Client: How does a minibinder grip a site that offers both the exposed hydrogen-bonding edge of a strand and helices bearing a mix of greasy and polar side chains? The target is the bacterial protein-export protein SecB.

Target sequence: MAKKKASEKKSEPAAASQGDGGAAQEQAGELSILVQYIKDLSFESPNAPMSLQGPGENPRLTVNVNVQAEAKEDDIYEVSLNFEGKTTNDAGVIYNLELVYAGIFKITGIPNEYLQQVLFVDCPTLLFPFMRRIIADMTQEGAFPPLMLDPIDFAKLYRENQAQIQASAKTS

Starting binder: NENDIPLVEVSNGFQDGDLRVSRRYVLIRRPDGTGVLVEEFDLNGRVERTEQEVPAAEVEAMWQALTRMFVRQ

Computed backbone of the complex, before any changes:
């Protein structure tokens, strides 16, 4: 596989370059993933093999996806996707899957008013395919059909939440 | 109501230091087949909650819309 140099984590926008001597470090925003990892993973199928025979009576589904961001050092952030997927029926728990999938990001050259969007839109968008794969694999290893998440539009979720924060501030 | 059956709960949110935001949807089905959609928006512990009656004919479509946000087509 021809690989563009990953060591060029600070890539200037080449399309904007016209023979300038190269950008200063702060002229273009830069986002780098330093490391990605499973921070926590728990899969429980406590009523197997009986629960494998079908959905049972009154199946209920709970899905939670939460994004956390934590500053670690200057320009260094941990962003995590916190997932819970739980299915139950009248007989009890079918399965419970909890996953915290995280990455360490270096974010430079971005004005402070845009940092929140990078942390809560760009970073989780980059992490999501890996989380999606792990969730599908874990449910499949539990002898269930793989749980395949649809893509999440983090930009839409961010805008909707921000709009309601604004609306809540106005109802004093 | 103890006879109401929650069908699905989906939620999303984010936390940035002391700022915590979440939005939660719960679809509850009654014994007569009608439903209630509960929406909660939680900003740092201040919860804004609404309930919407769901006619029996619309409960299945509401379930599909909620699950399609996160879990399948």
């Amino acid at each position: 596989m021809a690989k563009k140099k990953a060591s060029e984590k600070k890539s200037e926008p080449a399309a904007a370059s016209q023979g300038d001597g190269g950008a200063a470090q702060e002229q273009a925003g830069e986002l780098s993933i330093l490391v990605q990892y499973i921070k926590d993973l728990s899969f429980e199928s406590p009523n197997a093999p009986m629960s494998l025979q079908g959905p049972g009576e009154n199946p209920r589904l709970t899905v939670n996806v939460n994004v956390q961001a934590e500053a670690k050092e200057d320009d260094i952030y941990e962003v995590s996707l916190n997932f819970e997927g739980k299915t139950t029926n009248d007989a009890g728990v079918i399965y419970n899957l909890e996953l915290v999938y995280a990455g360490i990001f270096k974010i430079t050259g971005i004005p402070n008013e845009y940092l929140q969007q990078v942390l809560f839109v760009d970073c989780p968008t980059l992490l999501f395919p890996f989380m999606r794969r792990i969730i599908a694999d874990m449910t499949q290893e539990g002898a269930f059909p793989p749980l395949m998440l649809d893509p999440i539009d983090f930009a839409k979720l961010y805008r909707e939440n921000q709009a309601q924060i604004q609306a809540s501030a106005k109802t004093s | 109501n103890e006879n109401d059956i929650p069908l699905v709960e989906v939620s999303n949110g984010f936390q940035d230091g002391d700022l915590r935001v979440s939005r939660r949807y719960v679809l509850i089905r009654r014994p007569d087949g009608t439903g209630v959609l509960v929406e909660e928006f939680d900003l740092n512990g201040r919860v804004e909650r609404t309930e919407q009656e769901v006619p029996a004919a619309e409960v299945e479509a509401m379930w599909q819309a909620l699950t399609r946000m996160f879990v399948r087509q």

Consultant: The binder's first strand pairs with the target's backbone from L61 to A69, while its sheet meets the target helix carrying N161, Q164 and I165. Every structure and binding outcome here is a computational prediction, not a measurement. Each mutant of the binder is compared with the baseline, the best design so far.

Client: Summarise what F41→Y with R72→K does to binding.

Consultant: Predicted binding is reduced. Binder F41 rests against target N161, Q164 and I165, while binder R72 only grazes the target. The mutant cannot be placed reliably, so the cause stays open.

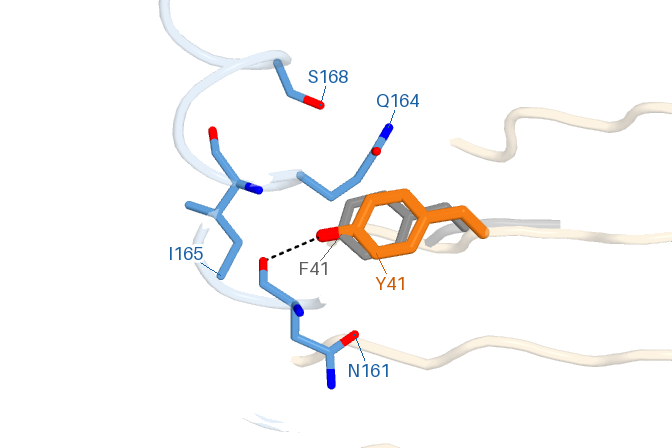
F41→Y beside target N161, Q164, I165 and S168, with the old side chain gray, the new one orange and target residues blue. The close-ups each come from a single predicted structure, whose polar contacts are dashed; the description keeps to bonds found in a majority of the models.

Client: Could I5→N with V21→D weaken the interaction?

Consultant: Yes, it is predicted to weaken greatly. Binder I5 meets target N58, and binder V21 meets target N161 and I165. No dependable pose emerges, but putting a charge against the target's greasy I165 may be costly.

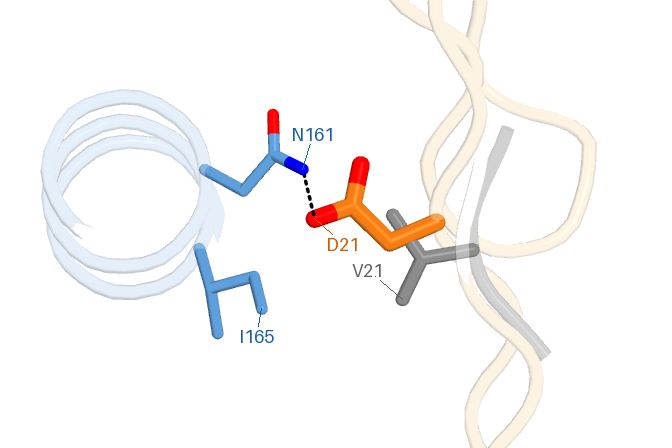
V21→D beside target N161 and I165.

Client: Does S11→Y with R72→Q leave binding better or worse?

Consultant: Far worse, by prediction. Binder S11 pairs with the backbone of target V63 and V65 and hydrogen-bonds to N64. A bulky ring might disturb that arrangement, though the mutant's placement is uncertain and neither mutation is isolated.

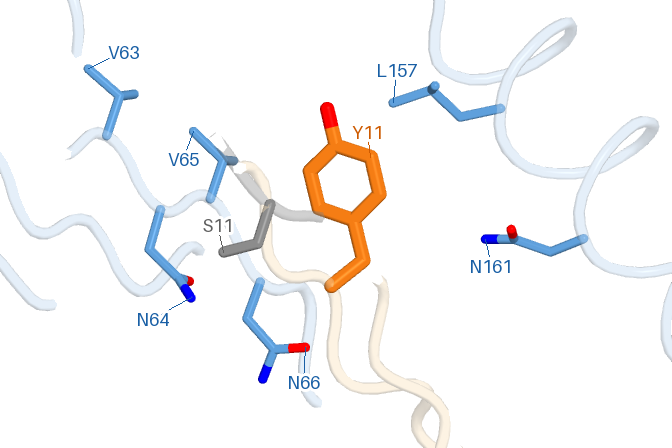
S11→Y laid onto the earlier pose, near target V63 to N66, L157 and N161.

Client: I'm worried E48→D with Q73→R might wreck binding. Should I be?

Consultant: No, modelled binding seems unchanged, and the baseline stays. Binder E48 hydrogen-bonds to target Q164 and S168, whereas the shorter aspartate only brushes Q164, suggesting those bonds are dispensable. Binder position 73 makes no lasting contact either way.

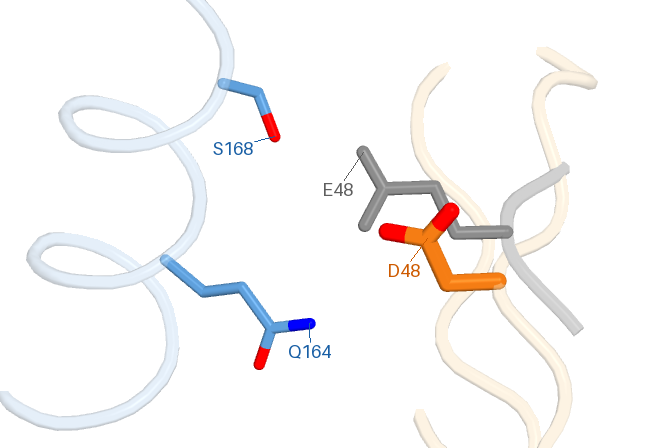
E48→D beside target Q164 and S168.

Client: Label E9→V, G13→A and L19→K together as gain, loss or neutral.

Consultant: A predicted loss. Binder E9 and G13 both pair with the target strand, and E9 forms a salt bridge with target R60; binder L19 has no steady partner. Valine cannot keep that bridge, but without a trustworthy pose the blame cannot be assigned.

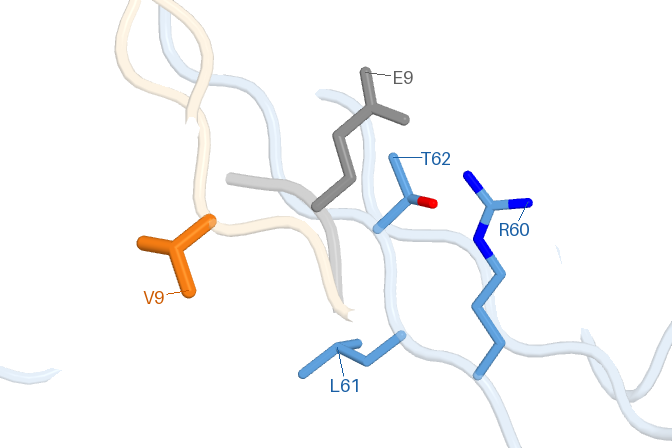
E9→V laid onto the earlier pose, near target R60, L61 and T62.

Client: What is the consequence of F41→S with E48→D?

Consultant: Reduced binding is expected, and the mutant has no settled pose. Serine would give up the binder ring's packing against target N161, Q164 and I165. Since E48→D is tolerated in another pairing, F41→S is the likelier cause, though that is an inference.

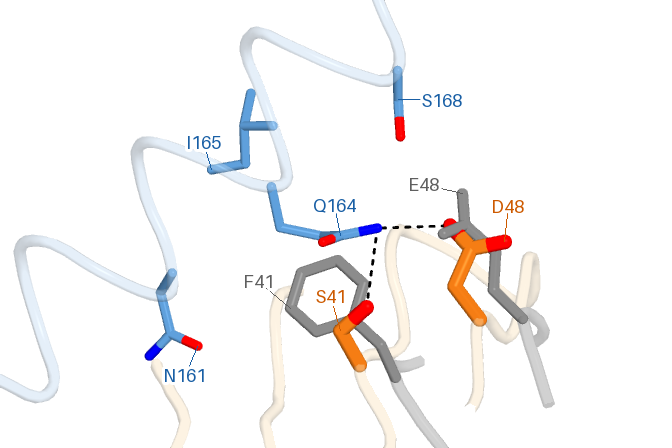
F41→S and E48→D beside target N161, Q164, I165 and S168.

Client: Could Q15→E with L43→M weaken the interaction?

Consultant: Unlikely; it is predicted to stay similar, so neither is kept. Binder E15 retains the backbone bonds to target V67 and A69 and adds contact with Q68. Methionine covers target I165 as leucine does, and binder F14 now touches it too.

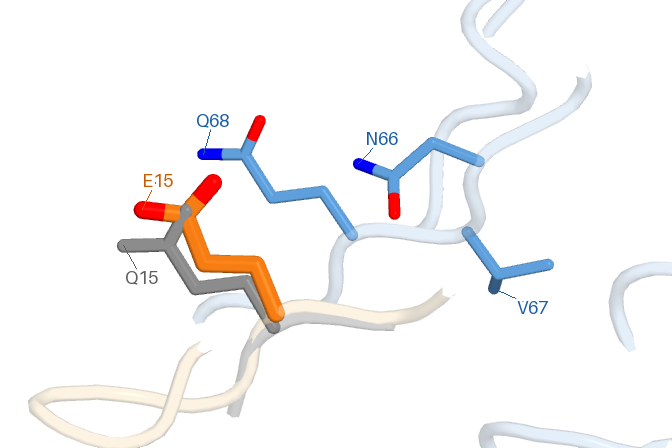
Q15→E beside target N66, V67 and Q68.

Client: Tell me whether E9→N, S11→N and R23→L leave binding better or worse.

Consultant: Much worse in the prediction, with no reliable pose. The mutations remove the binder charge that pairs with target R60, alter the partner of target N64, and drop the arginine that hydrogen-bonds to target E160, N161 and Q164. Several polar losses may add up.

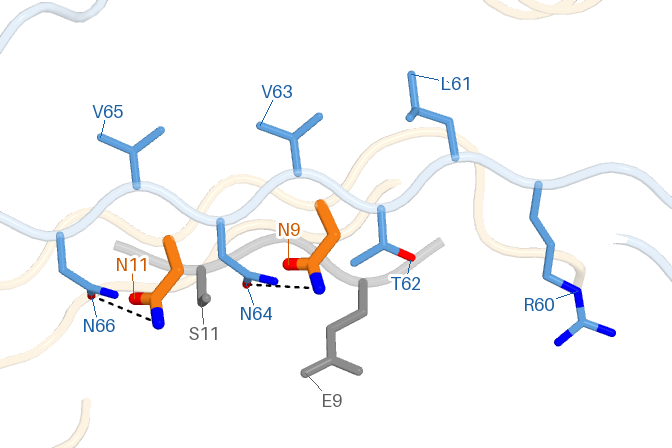
E9→N and S11→N along target residues R60 to N66.

Client: Should I worry about Q15→Y with V21→Y?

Consultant: No, computed binding is about level, and the baseline stands. Binder Y15 keeps its backbone pairing and lies against target N66 and Q68; binder Y21 keeps its packing and hydrogen-bonds to target Q162. Contacts elsewhere come and go, perhaps cancelling out.

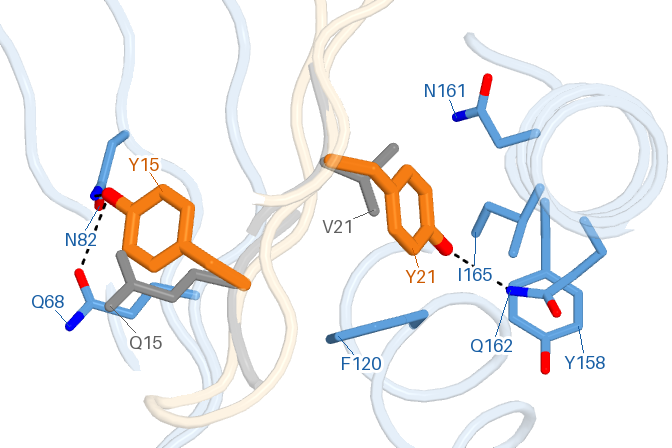
Q15→Y and V21→Y with target residues including Q68, N161, Q162 and I165.

Client: Is D16→F with F70→W a gain, a loss or neutral?

Consultant: A large predicted gain, making this the baseline. Binder D16 touches only target F120, whereas phenylalanine reaches A69, E70, Y77, L115, L119 and F120. That mostly hydrophobic pocket plausibly suits a ring better than a carboxylate, which is costly to take out of water. Binder W70 keeps target V63 and trades I152 for L149, while binder L19 joins the packing around target F120. Position 16 looks the more persuasive explanation, but the mutations arrive together.

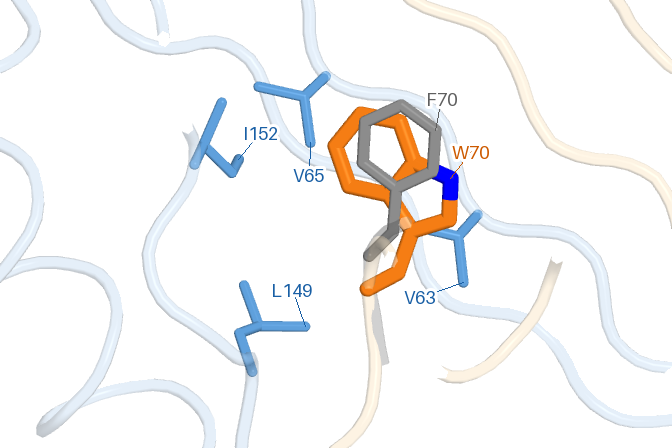
F70→W beside target V63, V65, L149 and I152.

Client: Summarise the effect of S11→N, F14→I and Q15→W.

Consultant: Sharply reduced binding is predicted. Binder N11 and W15 keep the strand pairing, but I14 lacks the ring's contacts with target V67, Y158 and N161. The pose shifts, and binder F16 leaves target E70 and Y77 for Q116 and I165. The binder's F14 may help seat its neighbours, though any of these mutations could contribute.

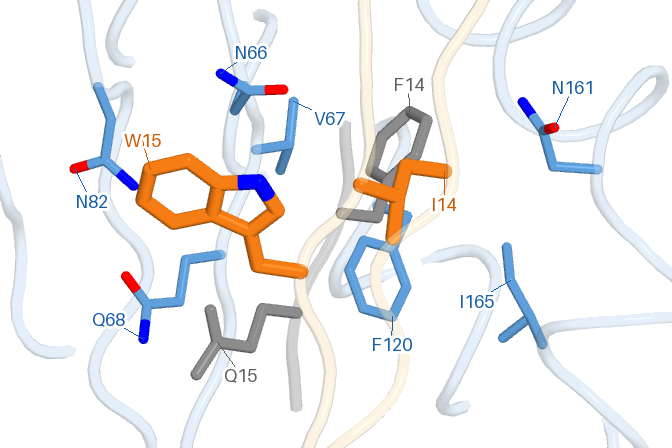
F14→I and Q15→W with target residues including N66, V67, Q68 and F120.

Client: Could V10→I, M62→R and V71→I weaken the interaction?

Consultant: Unlikely; they are predicted to strengthen it, and all enter the baseline. Binder I71 settles against target L147, which valine only skims in the previous baseline. Binder I10 still just grazes target V63, and binder position 62 has no steady contact before or after. Elsewhere, binder I5 gains target R60 and binder R29 hydrogen-bonds to target N58. No single mutation can take the credit.

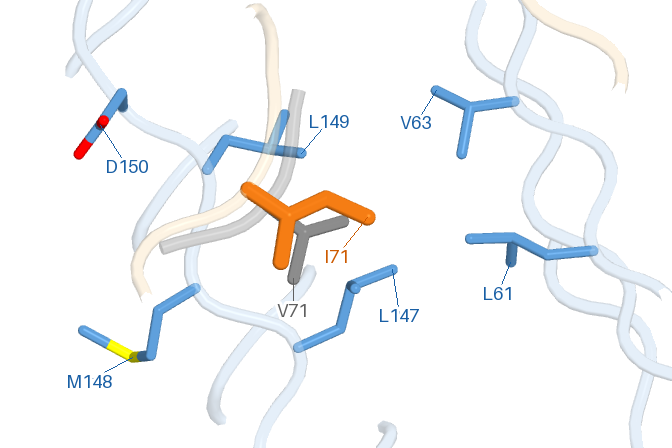
V71→I beside target L61, V63 and L147 to D150.

Client: Is binding better or worse with W63→R and W70→F?

Consultant: Better, as modelled, so both carry forward. The binder's restored F70 keeps tryptophan's current contacts with target V65, I152 and the D150 backbone, and adds V63. Binder I10 now meets target V63 too, so the smaller ring may fit more neatly. Binder position 63 has no stable target contact in either form, so contacts cannot explain any share it has.

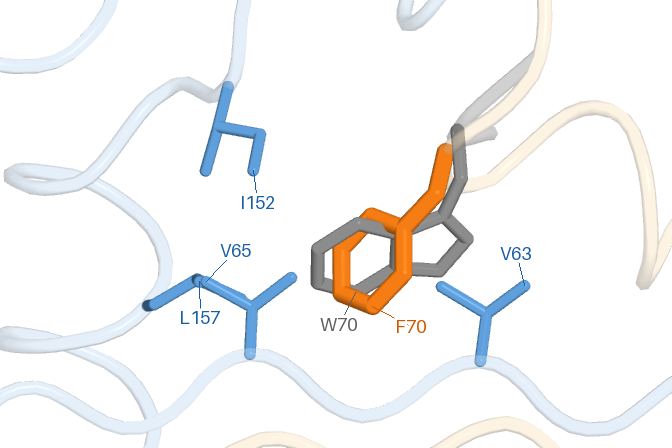
W70→F beside target V63, V65, I152 and L157.

Client: I'm worried F14→Y with I71→Y might wreck binding. Should I be?

Consultant: Yes, binding is predicted to worsen. Binder Y14 keeps most of phenylalanine's contacts but loses target L157, while binder Y71 adds target L61 and L149 to L147. These greasy surroundings may accommodate hydroxyl groups poorly, despite the extra contacts.

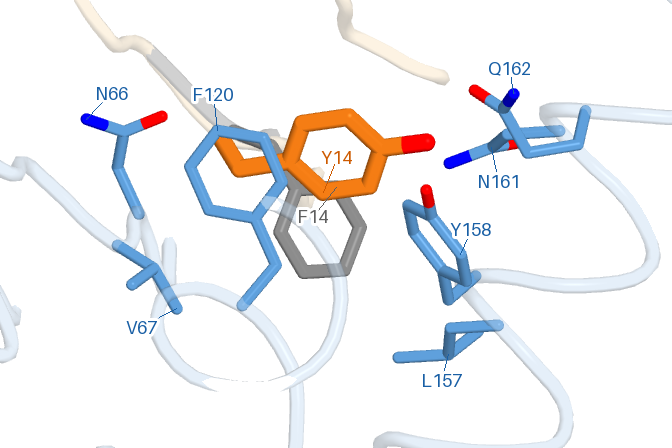
F14→Y with target residues including V67, F120, L157, Y158 and N161.

Client: Gain, loss or neutral for V8→Q, E9→F and V21→T?

Consultant: A large computed loss. Binder Q8 grazes target L61 as valine does, binder F9 keeps the strand pairing, and binder T21 adds a hydrogen bond to target N161 and contact with I165. Those local changes explain little. However, binder I5 and P6 lose target R60, and binder R23 loses its bond to target N161, which may matter more.

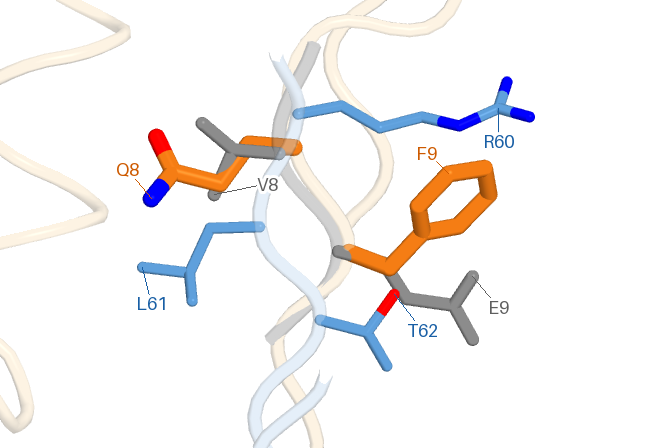
E9→F and V8→Q beside target R60, L61 and T62.

Client: Sum up what I10→D with R29→N does.

Consultant: Predicted binding falls steeply, with no credible pose. Binder I10 lies against target V63, and binder R29 hydrogen-bonds to target N58. Aspartate would bring charge to a hydrophobic contact, and asparagine may be too short for that bond; either could be responsible.

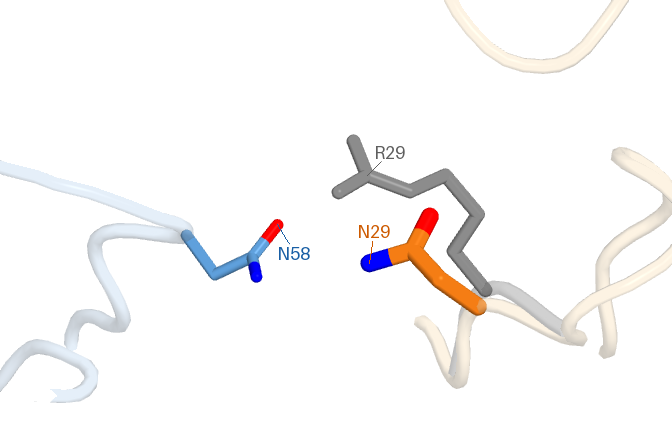
R29→N laid onto the earlier pose, near target N58.

Client: Which design is best overall?

Consultant: The one carrying V10→I, D16→F, M62→R, W63→R and V71→I, with binder position 70 back to phenylalanine. It is predicted to bind far better than the start, with a confidently modelled interface.

Final binder: NENDIPLVEISNGFQFGDLRVSRRYVLIRRPDGTGVLVEEFDLNGRVERTEQEVPAAEVEARRQALTRMFIRQ

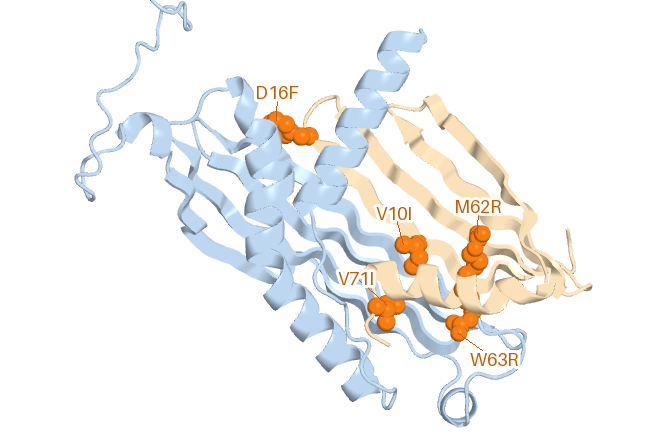
The final complex, with the target pale blue, the binder pale orange and side chains that differ from the start as orange spheres.

Client: What does this target want from a binder?

Consultant: The predictions favor a strand that pairs with target L61 to A69 through binder positions 7, 9, 11, 13 and 15, supported by hydrophobic packing. Binder F14 sits among target V67, F120, L157 and Y158, and binder F16 reaches the pocket around target Y77, L115 and L119. Binder I10 and F70 cover target V63, and binder I71 meets target L147. Against target N161 and Q164, binder R23 supplies hydrogen bonds and F41 a flat surface.

They tolerate some variation at binder positions 15, 43 and 48, and tyrosine at 21. They disfavor mutants that put aspartate at 10 or 21, or replace the binder's E9, S11, F14 or F41. Because those mutations all come with others, each is a caution rather than a rule about one residue.